# An antibody Fv against a Geomicrobium HNH domain-containing protein

The target is an HNH domain-containing protein from an unclassified Geomicrobium, possibly just one domain of it.

Target sequence: MSTCELCGRHPVKCTTHHLLPKVEGGTFGETANLCIPCHKQIHALYTNQEIAARLTTIRALKEDAKLRSFIRWIRKQSPNTIPRTKKSNERRKKER

Starting heavy chain (HC) and light chain (LC), each numbered sequentially: VH: EVKLLESGPGLVAPSESLSITCTISGFSISKHNVSWIRQPPGKGLEWLGVIFKDGETKFNSLFKSRLSITRDNSKSQVFLEMDSLQTDDTAMYYCAKISINSGIDYWGQGTSVTVSS VL: EIVMTQSPKFMSTSIGDRVNITCKATQNVKKVVTWYQQKPGQSPQALIFLASRHYTGVPARFTGSGSGTDFTLTINNVKSEDLADYFCLQAYGEEMTFGSGTKLEIK

This is the structural model for those sequences.
Amino acid sequence: MSTCELCGRHPVKCTTHHLLPKVEGGTFGETANLCIPCHKQIHALYTNQEIAARLTTIRALKEDAKLRSFIRWIRKQSPNTIPRTKKSNERRKKER
Amino acid sequence: EVKLLESGPGLVAPSESLSITCTISGFSISKHNVSWIRQPPGKGLEWLGVIFKDGETKFNSLFKSRLSITRDNSKSQVFLEMDSLQTDDTAMYYCAKISINSGIDYWGQGTSVTVSS
Amino acid sequence: EIVMTQSPKFMSTSIGDRVNITCKATQNVKKVVTWYQQKPGQSPQALIFLASRHYTGVPARFTGSGSGTDFTLTINNVKSEDLADYFCLQAYGEEMTFGSGTKLEIK
Repeated sequence: MSTCELCGRHPVKCTTHHLLPKVEGGTFGETANLCIPCHKQIHALYTNQEIAARLTTIRALKEDAKLRSFIRWIRKQSPNTIPRTKKSNERRKKER
Repeated sequence: EVKLLESGPGLVAPSESLSITCTISGFSISKHNVSWIRQPPGKGLEWLGVIFKDGETKFNSLFKSRLSITRDNSKSQVFLEMDSLQTDDTAMYYCAKISINSGIDYWGQGTSVTVSS
Repeated sequence: EIVMTQSPKFMSTSIGDRVNITCKATQNVKKVVTWYQQKPGQSPQALIFLASRHYTGVPARFTGSGSGTDFTLTINNVKSEDLADYFCLQAYGEEMTFGSGTKLEIK
């Protein structure tokens, strides 16, 4: 359990994110500890090539418009919240 | 300016242990990864292992049972330990900085270790 | 383990020649190959990264090519200061592995 370097939530379970994706040569390069939702969101939004081109620092990730919106949302969630919250919101819309 | 400087024992008896210190300036070992490489006389380069910025390590599987890599962030030092040395462990030993692209971009000058009776 | 088979082991060449040094990987390493030059009595120095990209200060006569399993370092217009050992490195896999090396001699 640690602090997510992207969203700042603490304490959360973190996984290792290679700032340069492994297929782009990042296997032994710099990493960041990201909570599972943040780590998954980066790869849900961007290809490895897009990450390698412009999103190789935590600062760049924080300043990205799509990730900023996600970070703002996830920071309001409890440390144990998993991305299935988006499905819950979608189910609530359908029940209206 | 990035500098890495290895300091080791020079001569080691067979079956003894090796301890080498890498003293680093010009970058932070809490933010960058450091690798150990060796080169037997007249031969090629052998990757030994890496210590990542978070303190985790990974080793060449051929040497894993005999190797330990540790560090002291406050002294900007990385340490290589190797057990049960034999004469074929005679080599130049290097510490080196790993870049974001996994290449080795800065090498120390190396320290010579001879394993001899 | 990914083995990097480097050839030739030895090469004798003349000033002005073109030299090709190859590395063949036992598995796909994408483009994650770095080429090194080691002059006599010196530590290795990086020439080419990600198969084809130059490190700062590396002369244009050094070029790298290839991807996947087959990689080539080309030295155009060989000069006397190119007397050295040359090594490839793959760092795509779980362990880094070097090629066995090529000793370049100048006639």

All structures and outcomes here are model predictions, and none has been checked by experiment.

## The heavy-chain loops at target F28 and E30

Trial 1 combines HC F52L and HC S102N. HC F52 rests against target F28, as does HC S102, which also hydrogen-bonds to the backbone of target G25, T27 and F28. Scored against the target, the variant shows a predicted loss in affinity. The model cannot place it reliably, so there are no new contacts to read. Losing an aromatic ring or crowding a snug serine site could each be responsible.

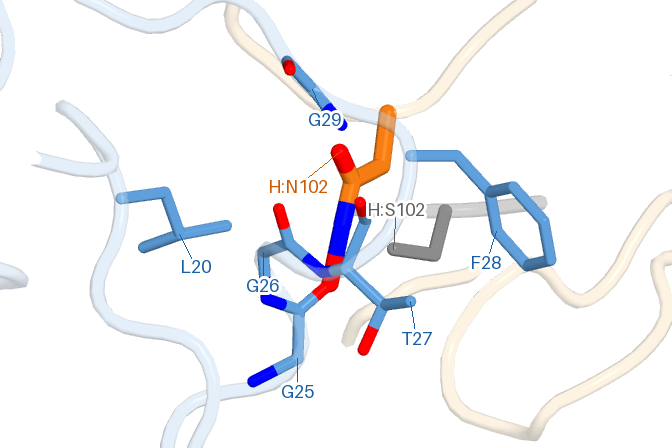
HC S102N beside target G25, T27 and F28, with the old side chain in gray, the new one in orange and target residues in blue. Here and below, any dashes link polar atoms that lie close in one sampled model; only those that persist from model to model count as bonds in the text.

Trial 2 pairs HC I100L with LC E95W. HC I100 touches target L20 and hydrogen-bonds through its backbone to target E30, while LC E95 only grazes target F28. The variant is predicted to bind about as well as the running best, still the starting design. The leucine meets target L19, L20 and T56 but lacks the hydrogen bond, perhaps an even trade. The tryptophan stays peripheral.

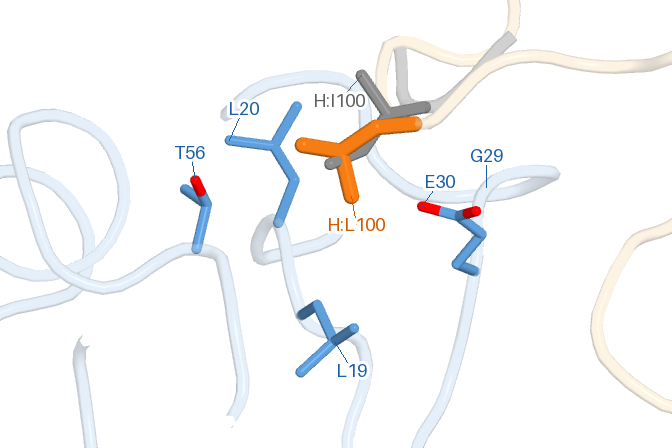
HC I100L with target L19, L20, E30 and T56.

Trial 3 makes HC H32Y and HC I98V. HC H32 hydrogen-bonds to target E30, and HC I98 lies against target F28. The pair is computed to be neutral for binding and is not kept. Valine still reaches target F28, while tyrosine finds no lasting partner, suggesting that the histidine's bond contributes little.

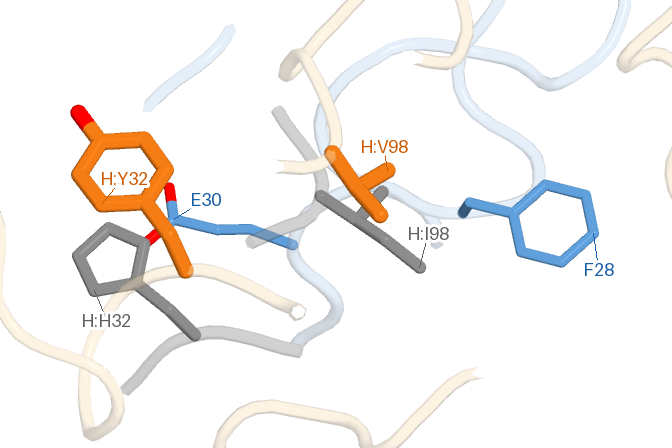
HC I98V and HC H32Y with target F28 and E30.

## Around the target's E5 and E30

Trial 4 is HC K53R, in CDR-H2. The lysine leans on target T31 and hydrogen-bonds to its backbone. In this variant, the predicted bond with the target is stronger than in the running best. Arginine keeps both contacts and adds a salt bridge to target E5, probably because its longer, forked side chain can reach both residues. The variant becomes the running best.

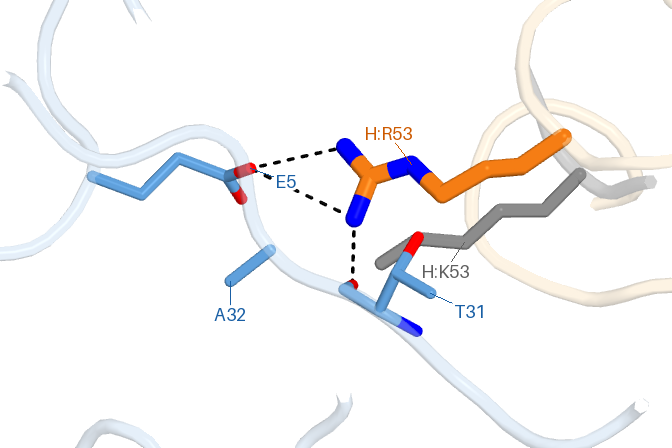
HC K53R with target E5, T31 and A32.

Trial 5 introduces HC H32R and LC M96I. HC H32 touches and hydrogen-bonds to target E30, and LC M96 sits against target F28. Set against the running best, the variant's predicted binding is superior. The arginine forms a salt bridge with target E30, and the isoleucine maintains the contact with target F28. HC I100 also meets target E30, though acidic HC D105 now lies near that glutamate and LC A91 loses target F28. Charge pairing is a plausible explanation, but neither substitution is tested alone. Both carry forward.

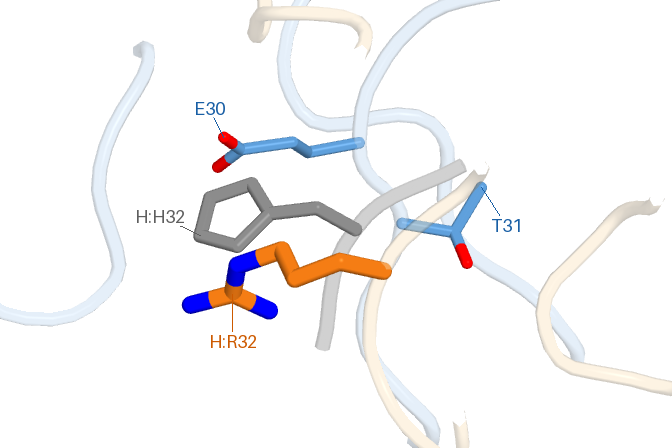
HC H32R with target E30 and T31.

## HC 103, HC 52 and the edge of CDR-L3

Trial 6 is HC G103E, at a CDR-H3 glycine with no persistent target contact. The variant shows a computed loss in affinity. Glutamate makes no lasting contact either, and HC D105 moves away from target E30, so the contacts do not explain the loss. The loop may need glycine's flexibility, or may tolerate an extra negative charge poorly.

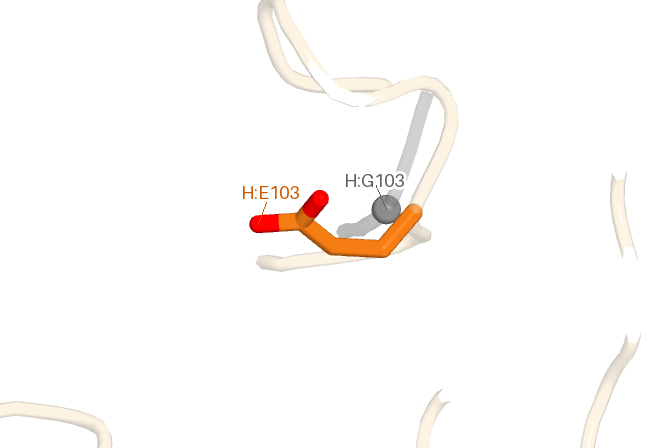
HC G103E, with no target residue close enough to be drawn.

Trial 7 combines HC G103E with HC F52W, replacing a phenylalanine that rests on target F28. The variant is predicted to bind much worse. Tryptophan keeps that contact and hydrogen-bonds to the backbone of target G29, while the glutamate again has no partner. Elsewhere, HC R53 settles against target T31 and HC D105 moves away from target E30, but HC K97 loses its salt bridge to that glutamate, which may contribute to the drop.

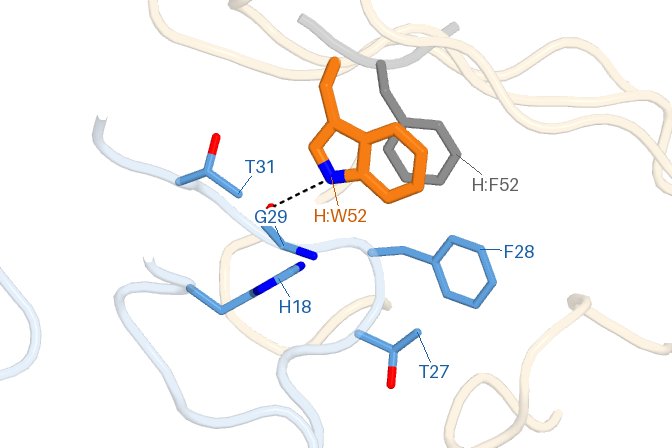
HC F52W with target T27, F28, G29 and T31.

Trial 8 takes HC F52W alone, again changing the ring beside target F28. The substitution is predicted to be unfavorable for binding. Tryptophan still touches target F28 and now hydrogen-bonds to the backbone of target T27. The larger ring may fit less comfortably despite the added bond. Each half of trial 7 therefore carries its own predicted cost.

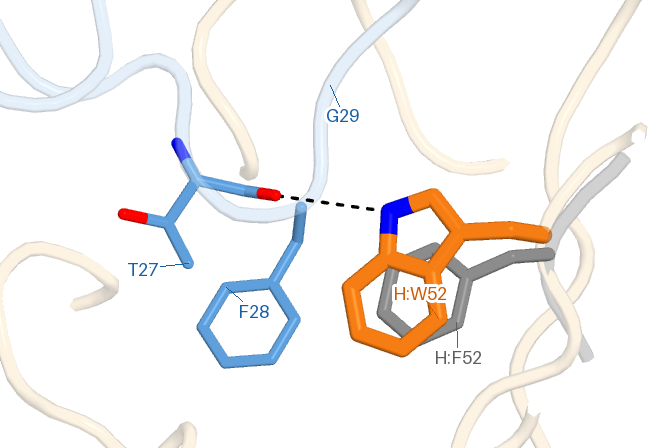
HC F52W with target T27, F28 and G29.

Trial 9 is LC E94N, where the glutamate only brushes target F28. The modelled bond with the target is as strong as in the running best. Asparagine is equally marginal, so this charge appears to matter little. The running best remains the trial 5 design.

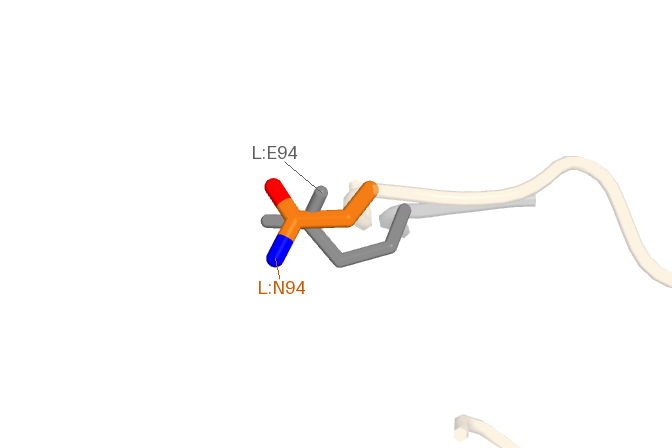
LC E94N, with no target residue near enough to show.

## CDR-H3 and its surroundings

Trial 10 makes HC V34I and HC I104T, neither original residue being in regular contact with the target. Compared with the running best, the variant's predicted binding is far superior. The new side chains make no lasting contact either, but CDR-H3 engages differently. HC I100 moves from target E30 onto target F28 and G29, and HC N101 hydrogen-bonds to the backbone of target E30. HC R32 stops leaning on target E30, and HC I98 leaves target F28. The substitutions probably act indirectly, by changing how the loop sits, and their contributions cannot be separated. Both join the running best.

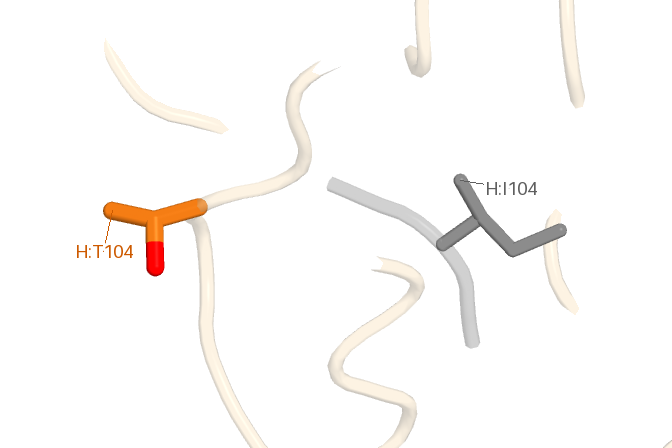
HC I104T, with the old binder laid onto the new pose and no target residue close enough to be drawn.

Trial 11 pairs HC S102G with LC E95Q. HC S102 now hydrogen-bonds to target E30, and LC E95 skims target F28. Scored against the target, the variant gives a predicted loss in affinity. Glycine has no hydroxyl to offer and only grazes target F28 and G29, while the glutamine remains peripheral. HC S99 gains a backbone bond to target E30 and HC I100 reaches target T56, but the HC I100 and HC N101 contacts gained in trial 10 disappear. The serine may help hold that arrangement together.

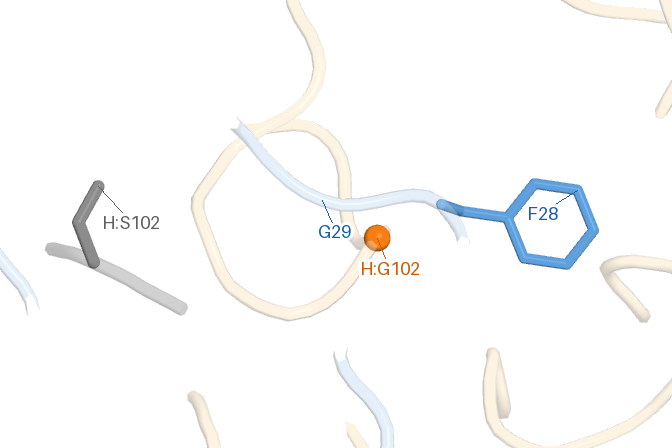
HC S102G near target F28 and G29, with the old binder laid onto the new pose.

## CDR-H2 and the neighboring loops

Trial 12 restores two starting residues with HC R53K and LC I96M. The arginine bridges to target E5 and hydrogen-bonds to the backbone of target T31, while the isoleucine touches target F28. The variant is expected to bind about as well and is not adopted. Lysine loses the bridge but bonds to both the backbone and side chain of target T31, which may compensate. Methionine keeps the contact with target F28, though LC A91 loses its own. The bridge that accompanied trial 4's gain seems dispensable in this setting.

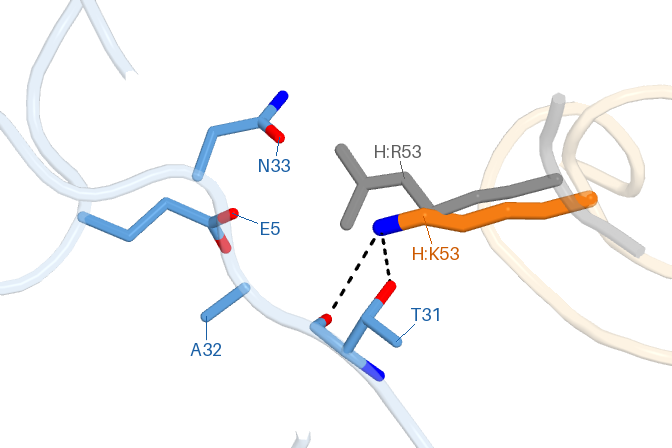
HC R53K with target E5, T31, A32 and N33.

Trial 13 makes HC R53N and HC S102H, replacing the arginine that holds target E5 and T31 and the serine bonded to target E30. The pair is predicted to be unfavorable for binding. Asparagine retains only a hydrogen bond to target T31. Histidine touches and bonds to target E30, but HC N101 loses its bond to that side chain and meets target L20. HC F52 gains target T27, and LC A91 loses target F28. The shorter reach at HC 53, the added bulk at HC 102, or both could explain the result.

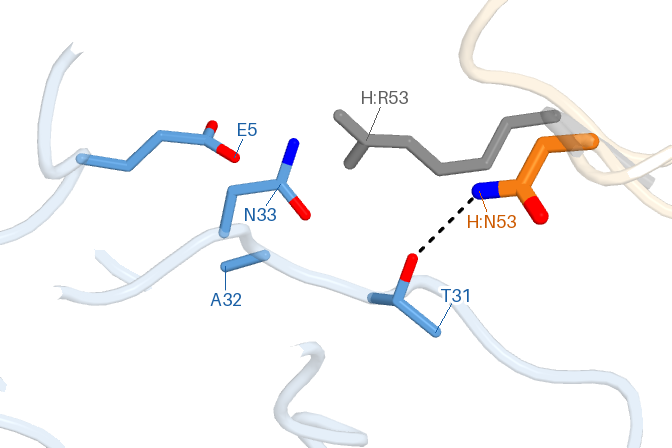
HC R53N with target E5, T31, A32 and N33.

Trial 14 combines HC F52V and LC L50R. HC F52 lies against target F28, and LC L50 lightly brushes target L20 and T56. The predicted bond with the target is much weaker than in the running best. Valine makes no lasting contact. The arginine reaches target L20 and the backbone of target A52, but LC V32 loses target L20 and LC R53 loses its hydrogen bond to target T56. HC I100 picks up target L20 and G26. The missing ring and the disturbed light-chain contacts are both plausible causes.

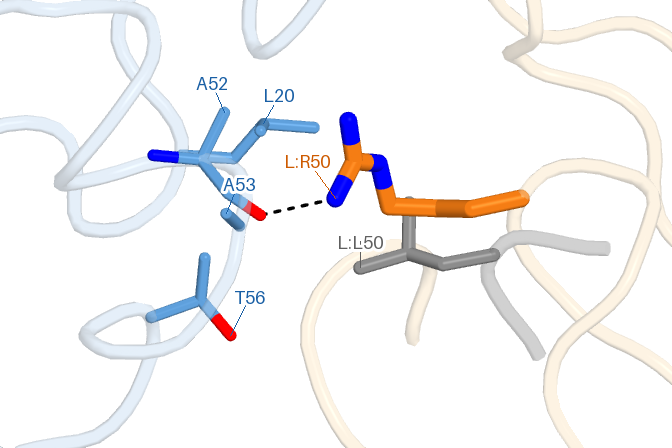
LC L50R with target L20, A52, A53 and T56.

Trial 15 pairs HC R53K with HC I100S. The arginine engages target E5 and T31, and the isoleucine covers target F28 and G29. Set against the running best, the variant's computed binding is far inferior. Lysine bonds only to target T31, serine makes just glancing contacts, and HC N101 trades the side chain of target E30 for target L20. Since lysine is tolerated in trial 12, the lost hydrophobic bulk at HC 100 is the likelier cause, though it is not isolated.

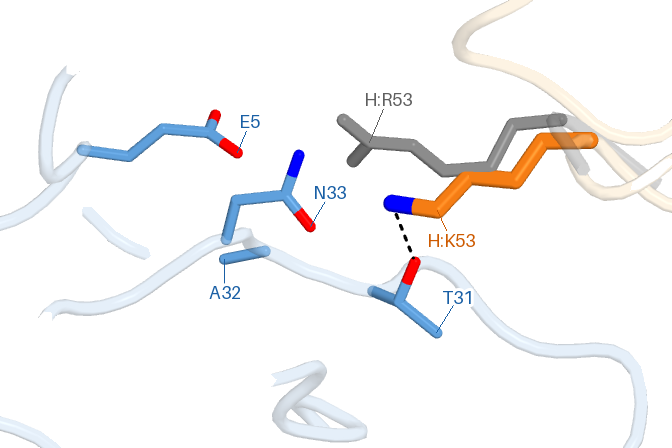
HC R53K beside target E5, T31, A32 and N33.

Trial 16 joins HC R53K, again changing the partner of target E5 and T31, with HC S99F, at a serine nestled against target E30. The variant shows a predicted loss in affinity. Lysine again holds only target T31. Phenylalanine touches target E30, but HC N101 and HC S102 both lose their hydrogen bonds to that side chain, and HC N101 meets target L20. A large nonpolar group may crowd out the carboxylate's polar partners.

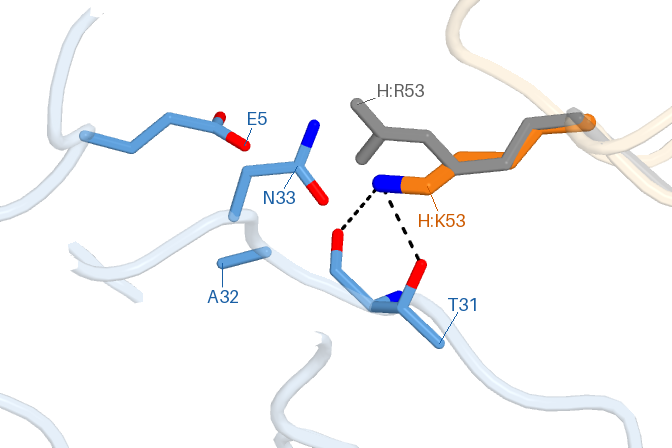
HC R53K near target E5, T31, A32 and N33.

Trial 17 makes HC S99L and LC K30N. HC S99 adjoins target E30, while LC K30 forms a salt bridge with target E24 and a hydrogen bond to the backbone of target V23. The variant is predicted to bind worse. Asparagine gives up both interactions and hardly reaches target E24. Leucine touches target E30, and the same HC N101 and HC S102 bonds vanish as with phenylalanine. That repetition suggests crowding at HC 99, although the lost lysine may also contribute.

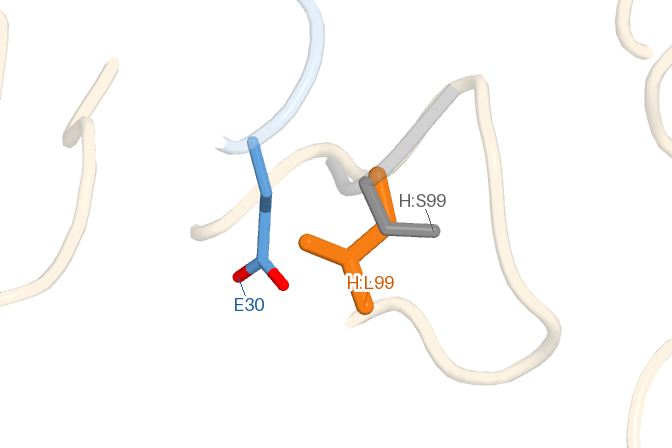
HC S99L with target E30.

## What this target wants from a binder

The best design overall comes from trial 10 and carries HC H32R, HC V34I, HC K53R, HC I104T and LC M96I. It is predicted to bind far better than the starting design, with a confidently modelled interface.

Final sequences: VH: EVKLLESGPGLVAPSESLSITCTISGFSISKRNISWIRQPPGKGLEWLGVIFRDGETKFNSLFKSRLSITRDNSKSQVFLEMDSLQTDDTAMYYCAKISINSGTDYWGQGTSVTVSS VL: EIVMTQSPKFMSTSIGDRVNITCKATQNVKKVVTWYQQKPGQSPQALIFLASRHYTGVPARFTGSGSGTDFTLTINNVKSEDLADYFCLQAYGEEITFGSGTKLEIK

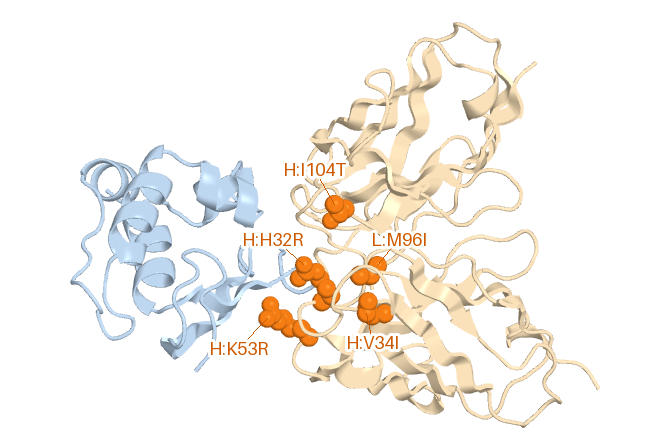
The whole final complex, with the target in pale blue, the binder in pale orange and side chains that differ from the start as orange spheres.

The predictions favor a largely hydrophobic cradle for target F28, formed by HC W47, HC V50, HC F52, HC K58, HC I100, LC A91 and LC I96. Phenylalanine suits HC 52: tryptophan fares worse alone, and leucine and valine fare worse in pairs. HC 100 appears to need a sizable aliphatic side chain.

Around target E30, the predictions favor a positive charge at HC K97, compact polar partners at HC N101 and HC S102, and a small residue at HC 99. HC I34 and HC T104 are worth keeping together for their apparent influence on this loop. Toward the edges, the models favor a long basic residue at HC 53 near target E5 and T31, LC K30 against target E24, and LC R53 bonded to target A52, A53 and T56. LC 94 and LC 95 look more permissive.

The predictions argue against glutamate at HC 103, bulk at HC 99, stripping side-chain volume from HC 100, and replacing HC S102. They also favor preserving the hydrogen bonds around target E30 over adding a new contact that displaces them.